The target was a DUF1573 domain-containing protein from the bacterial family Chitinophagaceae, and the sequence used may represent just one domain of it.

Target sequence: MFLISCAGPENTTPPANSHLADTANFTTIQWLDSVVDFGTITQGEKIRLQFKFKNTGKKPLFITNVRAGCGCTVPNYTKEAVAPGTTGEVTAEFDTNRSASGNVRKNVVVHTNTSNGNEHTLIFTGNVKEVKVN

The site lay mostly on strands, taking in target residues V36, D37, T40 to T42, E45 to Q50, E89 and E93, with D33, F38 and G39 contributed by loops. It mixed hydrophobic side chains with charges of both signs and some accessible backbone. The binder was a nanobody (VHH) of 119 residues.

Starting design: EVQLVESGGGLVQPGGSLRLSCAASGFTLRVFDMSWVRQAPGKGLEWVSYISGLEGTTNYADSVKGRFTISRDNSKNTLYLQMNSLRAEDTASYYCARINFDTKRPTVWGQGTLVTVSS

Computed backbone of the complex, before any changes:
Amino acid sequence: MFLISCAGPENTTPPANSHLADTANFTTIQWLDSVVDFGTITQGEKIRLQFKFKNTGKKPLFITNVRAGCGCTVPNYTKEAVAPGTTGEVTAEFDTNRSASGNVRKNVVVHTNTSNGNEHTLIFTGNVKEVKVN
Amino acid sequence: EVQLVESGGGLVQPGGSLRLSCAASGFTLRVFDMSWVRQAPGKGLEWVSYISGLEGTTNYADSVKGRFTISRDNSKNTLYLQMNSLRAEDTASYYCARINFDTKRPTVWGQGTLVTVSS
């Protein structure tokens, strides 16, 4: 006769798919903007740059991490899941007071749950004119 | 270098229409917030219209709502102001300006284009 305590709830096996759930939730991404040239600005200005993407797969798309390459850049991004076939964005607020003058090339690195690449480098470029004081 | 060059001003009768253009060079127009500002003879500056760079949303002064339309053509790097149903009080020099989104202050001005509304 089988006893409940010998094979009861305390001895349940771990869910077979627990470590595979992340992989099962992968989708695909297409960047609509991945490089933006803002042109010429004067040191002291702030600007906002936008990088749009589309979820081209069949599962919700999450941005799991975003970091800028320098303290001159404050990134932001769509926090909610991006539904299949819809768009999301990553933005970068660039503060030229925290950047060297001259030609600039700055990065924002984005991580996603996407099987066609899970790390993406977004780039913005331009020129920061120095204000000269005699 | 960075420039804004307005054109399209002139003499027009009341009730008429004009389209002003503002050609931008040295920067990518769609990145920036942009505005039209006017100055009537002997008066101070009056804000007319605003378009945000990021969202593309538009705003107008009450005096021009329903008559004026701000727009841009990013492929030509050009800002526009369509002015309909013009009135004598619309007589002014019209300037386009690049706006710092954070401070709301102009960072680049054009030289202006004169619009005269007279019989």

Residues are numbered sequentially along each chain, not by an antibody scheme. The structures and outcomes described here are all computed predictions, plausible but untested by experiment. Each variant was made from the best design so far and compared with it.

## Variant 1: F101→Y

F101, in the binder's CDR3, rested against target K46, I47, R48 and E93. The replacement F101→Y added a hydroxyl to its ring. The variant ranked about level with the starting design and was not carried forward. Tyrosine kept only the contact with R48, and the hydroxyl found no hydrogen-bond partner on the target. The narrower footprint apparently cost little, perhaps because the aromatic ring itself was preserved.

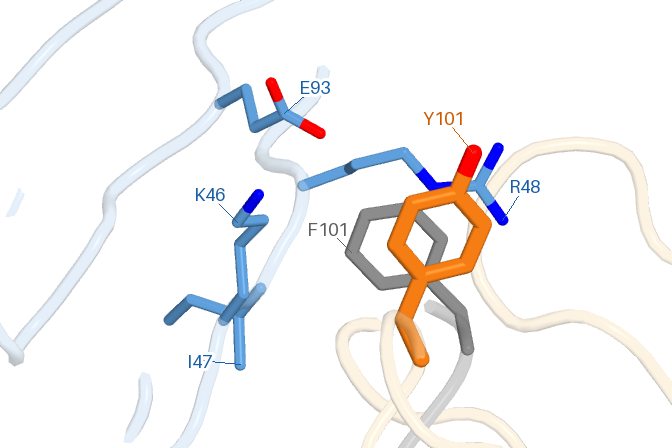
F101→Y beside target K46, I47, R48 and E93, with the old side chain in gray, the new one in orange and the target's residues in blue. The close-ups each come from a single predicted structure, whose polar contacts are dashed; the discussion ignores those that don't recur across predictions.

## Variant 2: F27→L

The replacement F27→L put a smaller, aliphatic side chain into CDR1, where the phenylalanine only grazed target F38, G39 and T40. This variant ranked lower. Leucine still brushed F38 and G39, but the neighbouring binder residue T28 lost its backbone-to-backbone hydrogen bond with target F38. That suggests the ring's job was to support the loop, holding its main chain where it could pair with the target's.

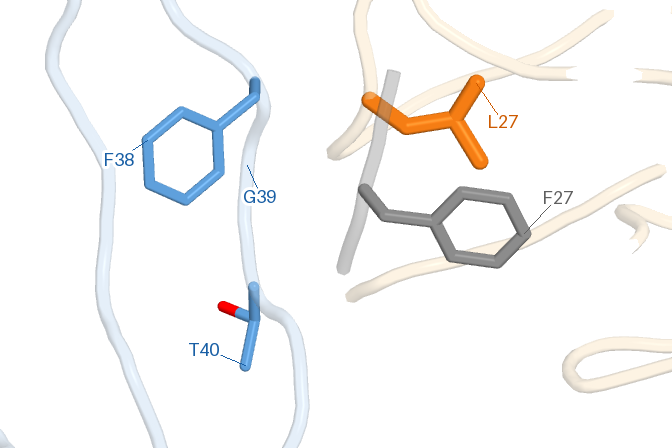
F27→L, shown with target F38, G39 and T40.

## Variant 3: R98→L

Binder R98, at the base of CDR3, formed a salt bridge with target E45 and a hydrogen bond to the backbone of target T40. With R98→L, the design ranked far lower. No reliable bound arrangement was predicted, so there were no new contacts to read. Leucine has neither a charge nor a side-chain hydrogen-bond donor, and presumably could take over neither of the arginine's roles.

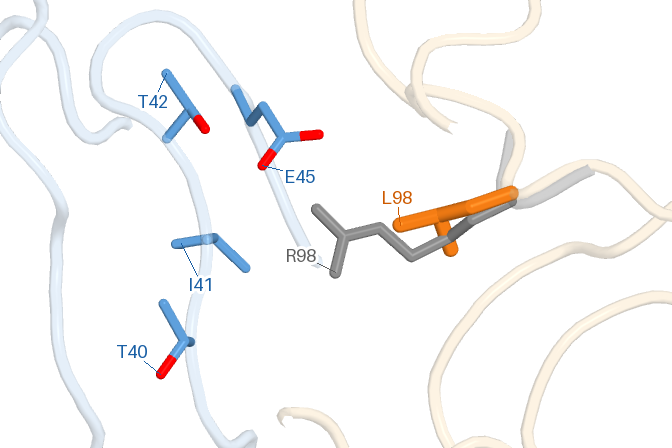
R98→L overlaid on the earlier design's pose, with target T40, I41, T42 and E45.

## Variant 4: F32→N

In CDR1, F32 lay against target I41 and I47, and F32→N exchanged its ring for a small polar amide. The result ranked far below the best design so far, and the binder could not be placed with confidence. Isoleucine side chains offer an amide nothing to hydrogen-bond with, so the replacement probably removed hydrophobic packing and gave nothing back.

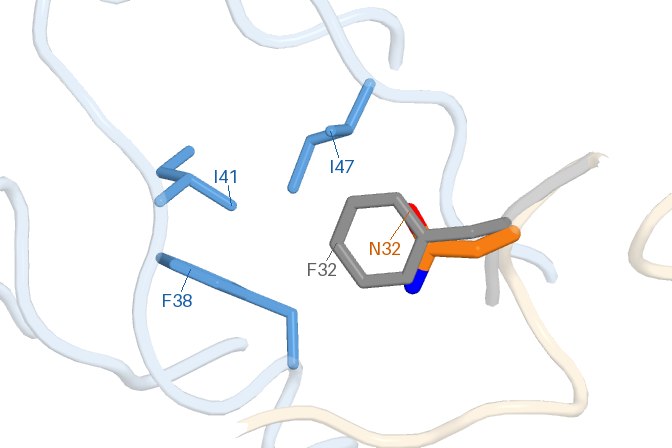
F32→N superposed on the earlier design's pose, near target F38, I41 and I47.

## Variant 5: F101→M

The replacement F101→M set a flexible, unbranched side chain where the CDR3 ring had met target K46, I47, R48 and E93. It ranked much lower, and its docking was uncertain. Methionine is hydrophobic too, so hydrophobicity alone seemed insufficient. Since tyrosine had been tolerated, the likely requirement was a flat, rigid ring, which can lie along the long side chain of target R48.

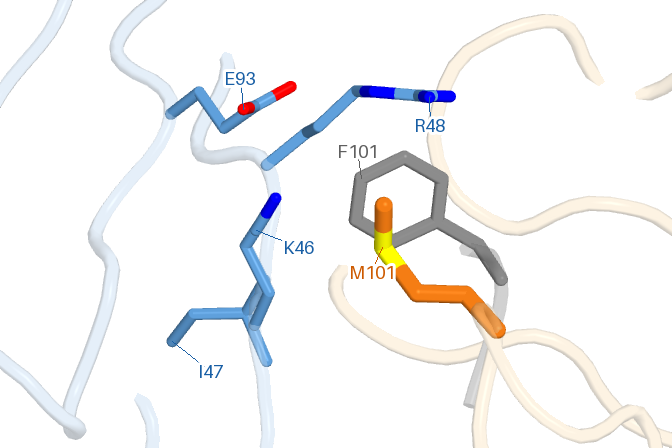
F101→M among target K46, I47, R48 and E93.

## Variant 6: T28→F

T28 of CDR1 hydrogen-bonded to the backbone of target D37, paired its own backbone with that of target F38, and also leaned on F38. The variant carrying T28→F ranked far lower and yielded no trustworthy complex. Phenylalanine lacks the threonine hydroxyl, and its bulk may also have kept the two main chains apart. The variant could not separate these explanations.

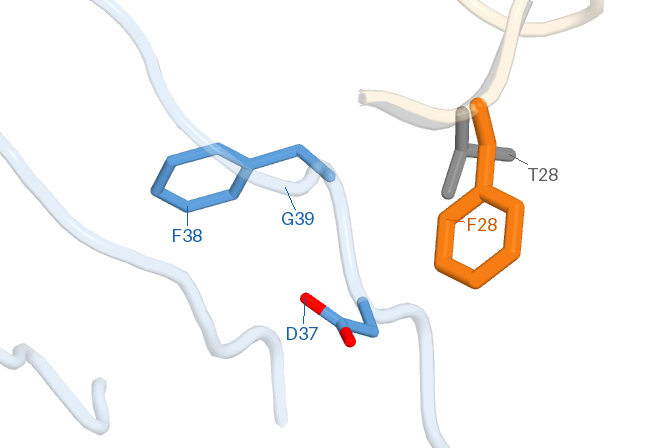
T28→F laid onto the earlier design's pose, with target D37, F38 and G39.

## Variant 7: D33→N

The binder's D33, in CDR1, made a salt bridge with target R48. The replacement D33→N kept nearly the same shape while removing the negative charge. The ranking fell steeply, and the binder's position was no longer well defined. Because so little else changed, the carboxylate was probably what mattered. An amide can accept a hydrogen bond from arginine but cannot balance its charge.

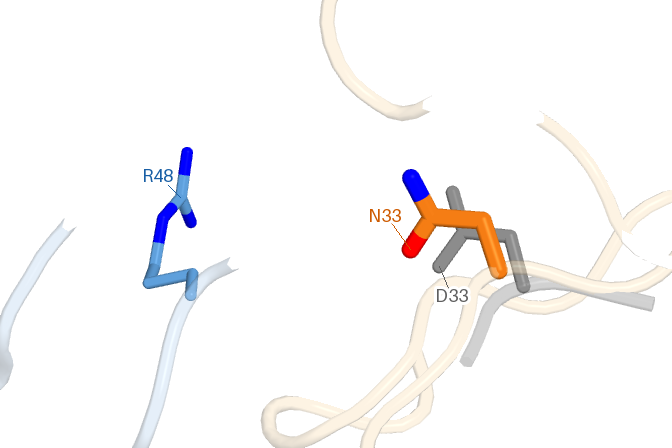
The binder's D33→N opposite target R48.

## Variant 8: R98→H

With R98→H, an imidazole stood in for the CDR3 arginine that linked target E45 and the T40 backbone. This design ranked far lower, with no dependable placement on the target. Histidine can donate hydrogen bonds, but it is shorter and mostly uncharged at neutral pH, so it probably could not serve both partners.

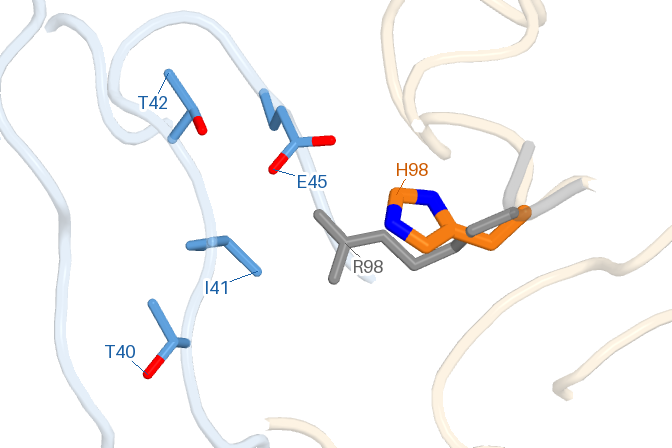
R98→H overlaid on the earlier design's pose, alongside target T40, I41, T42 and E45.

## Variant 9: F27→Q

The replacement F27→Q introduced a polar side chain at the CDR1 position that lightly touched target F38, G39 and T40. The variant ranked much lower than the best design so far, and no convincing complex emerged. Such light contacts hardly explain so large a drop. A phenylalanine here commonly tucks into the nanobody's own fold, and glutamine may have supported the loop even less well than leucine.

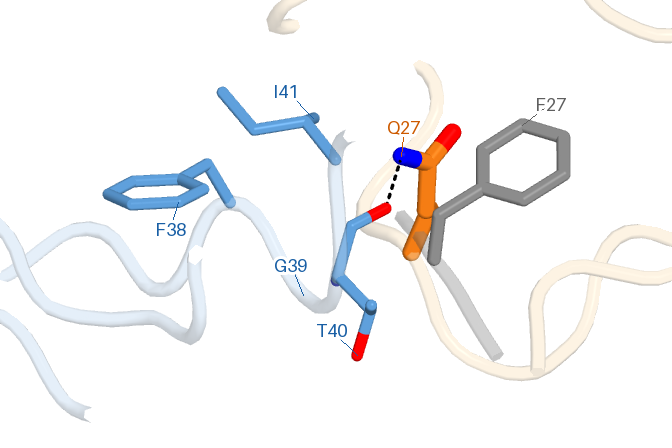
F27→Q with target F38, G39, T40 and I41.

## Variant 10: R98→V

R98→V placed a short, branched side chain where the binder's arginine had reached target E45 and the backbone of T40. It ranked far lower, and the prediction did not settle on a binding mode. Valine suits a strand well, but like leucine it offers nothing to a carboxylate or a backbone carbonyl, which was the likely problem.

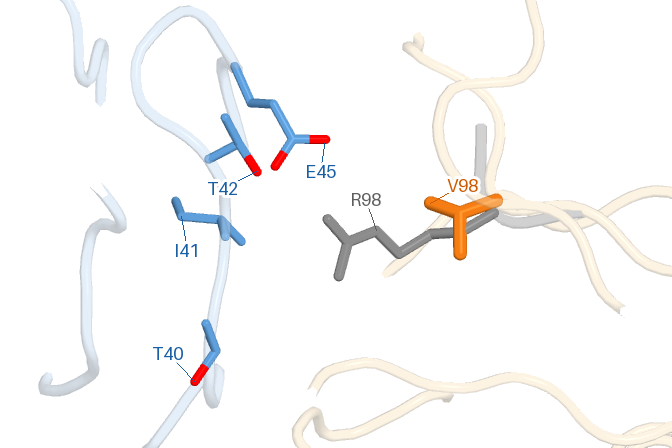
R98→V superposed on the earlier design's pose, with target T40, I41, T42 and E45.

## Variant 11: F27→S

The binder's F27, at the fringe of target F38, G39 and T40, was cut down to a small polar residue by F27→S. A far lower ranking followed, without a credible docked structure. Leucine had cost something and both polar replacements had cost much more. That order fitted the idea that CDR1 needed hydrophobic bulk here to keep its shape.

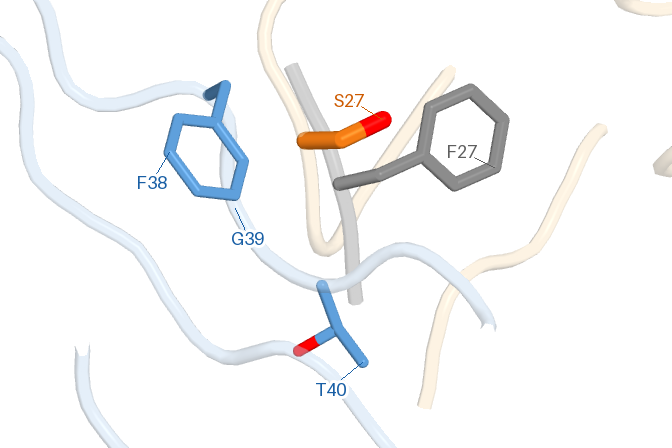
F27→S next to target F38, G39 and T40.

## Variant 12: F32→L

The replacement F32→L kept a hydrophobic side chain in CDR1 facing target I41 and I47, the ring's partners. The design ranked far lower, and its pose could not be trusted. With leucine faring as poorly as asparagine, a nonpolar surface was evidently not enough. The size and flat face of phenylalanine were probably needed to fill the space against the isoleucines.

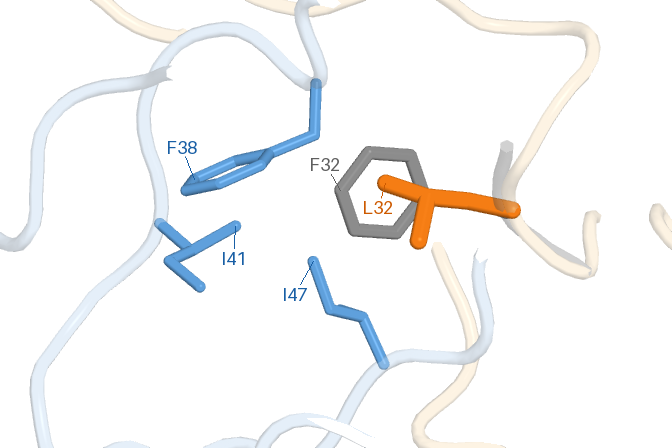
F32→L laid onto the earlier design's pose, beside target F38, I41 and I47.

## Variant 13: D102→E

D102 in CDR3 lay against target K46 and formed a salt bridge with it, and D102→E lengthened the side chain by one methylene. This variant ranked higher and became the best design so far. Glutamate made the same kinds of contact with the same lysine, so the contacts alone did not explain the gain. The extra reach may have allowed a more relaxed salt bridge.

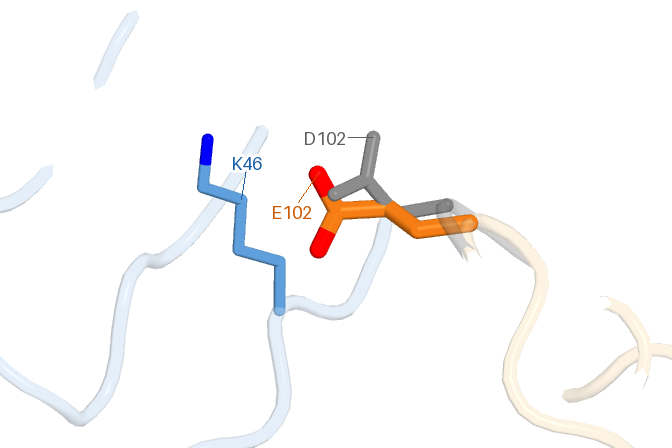
D102→E facing target K46.

## Variant 14: R98→Q

On the design now carrying E102, R98→Q substituted a neutral amide for the arginine that engaged target E45 and the T40 backbone. It ranked far lower, and the binder found no well-supported position. Glutamine is fairly long and can donate hydrogen bonds, yet it fared like leucine, histidine and valine. The position seemed to need arginine's positive charge, its full reach, or both.

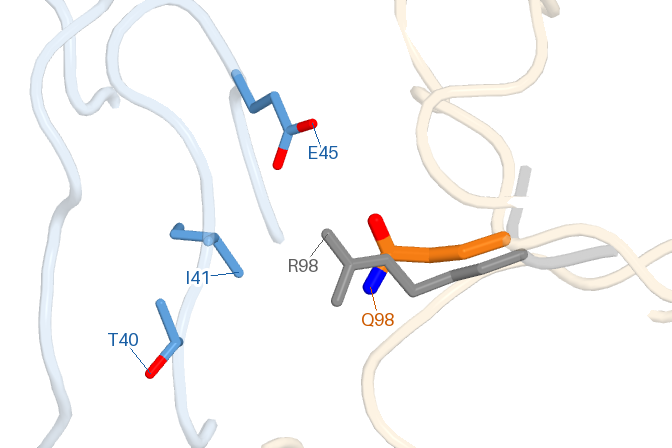
R98→Q with target T40, I41 and E45.

## Variant 15: R30→S

In the best design so far, R30 of CDR1 formed a salt bridge with the target's D33, a loop residue distinct from the binder's D33. The replacement R30→S sent the ranking far lower and left the docking unresolved. Serine is too short to span that gap and carries no charge, so loss of the ion pair was the simplest explanation. An effect on the shape of CDR1 could not be excluded.

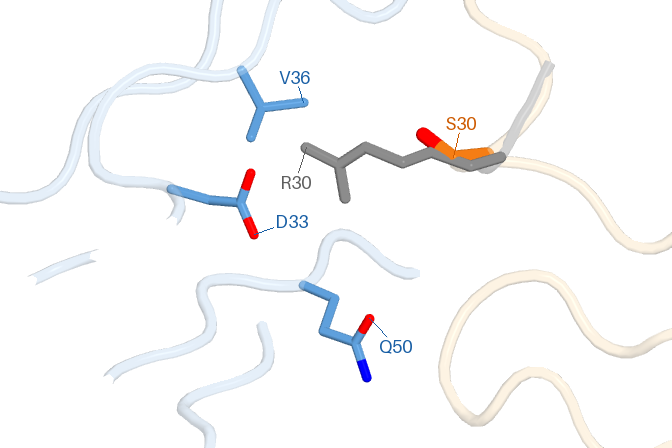
R30→S near the target's D33, V36 and Q50.

## Variant 16: L54→W

L54, in CDR2, touched target R48, Q50 and T91, and its backbone hydrogen-bonded to Q50. The variant with L54→W ranked far higher and took over as the best design so far, retaining E102.

Tryptophan spread across target V36, R48, L49 and Q50 and made a hydrogen bond to the backbone of R48, while the T91 contact and the earlier bond to Q50 disappeared. Elsewhere, binder F32 gained contact with target F38, binder E55 gained a hydrogen bond to Q50, and binder V31 lost touch with L49. The indole probably suited this spot because it could cover hydrophobic surface beyond leucine's reach while offering its NH to a backbone carbonyl.

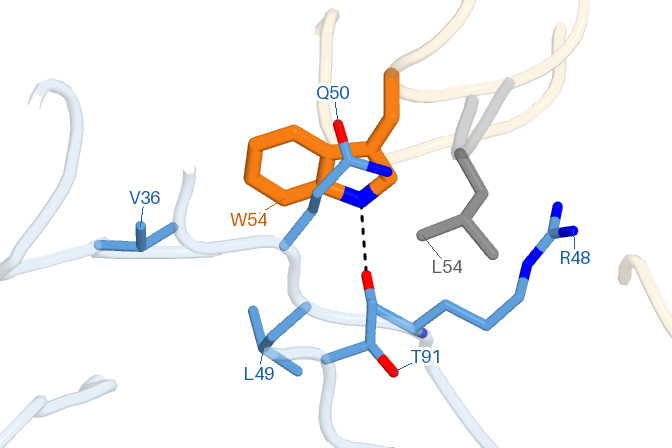
L54→W against target V36, R48, L49, Q50 and T91.

## Variant 17: V31→L

With W54 and E102 in place, V31→L enlarged a CDR1 side chain that rested on target F38. The variant ranked lower and was set aside. Leucine touched V36 as well as F38, binder E55 gained a salt bridge with target K52, and binder T107 gained a hydrogen bond to target E45. These added contacts did not account for the decline. One possibility is that leucine crowded W54, which already lay against V36.

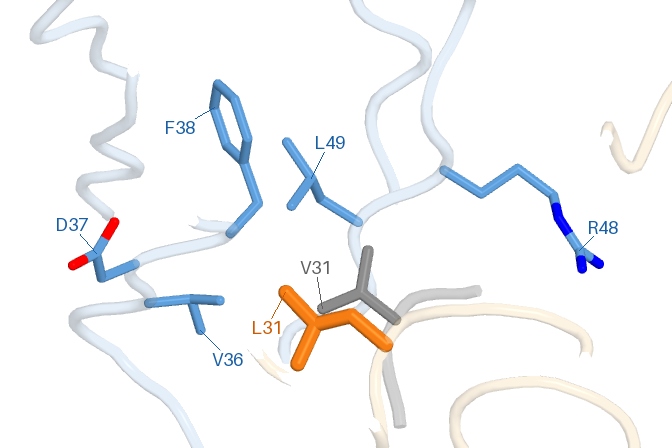
V31→L with target V36, D37, F38, R48 and L49.

## The final design

The best design overall was the one from variant 16, carrying L54→W/D102→E. It ranked far higher than the starting design, and its interface was predicted with confidence.

Final sequence: EVQLVESGGGLVQPGGSLRLSCAASGFTLRVFDMSWVRQAPGKGLEWVSYISGWEGTTNYADSVKGRFTISRDNSKNTLYLQMNSLRAEDTASYYCARINFETKRPTVWGQGTLVTVSS

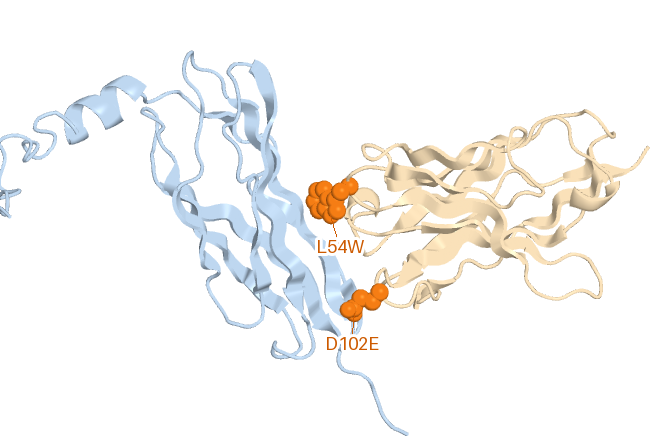
The whole final complex, with the target in pale blue, the binder in pale orange and the side chains that differ from the start as orange spheres.

## What this target wants from a binder

The predictions favored aromatic side chains over the middle of the site: phenylalanine at binder position 32 against target F38, I41 and I47, phenylalanine or tyrosine at 101 against R48, and tryptophan at 54 across V36, R48, L49 and Q50. Around these they favored matched charges, with binder R98 on target E45, binder D33 on target R48, binder R30 on target D33, and glutamate over aspartate at 102 on target K46.

They also favored a CDR1 able to pair with the target's backbone, through binder G26 with T40 and binder T28 with D37 and F38. Phenylalanine at 27 seemed to support that arrangement despite touching the target so little.

The changes to avoid, by these predictions, were trading the rings at 27, 32 or 101 for aliphatic or small polar side chains, removing the charges at 30, 33 or 98, and adding bulk at 28 or, with W54 present, at 31. Extra contacts did not guarantee a higher rank, and the gains came from a longer acid on an existing salt bridge and a larger ring where the target had surface left to cover.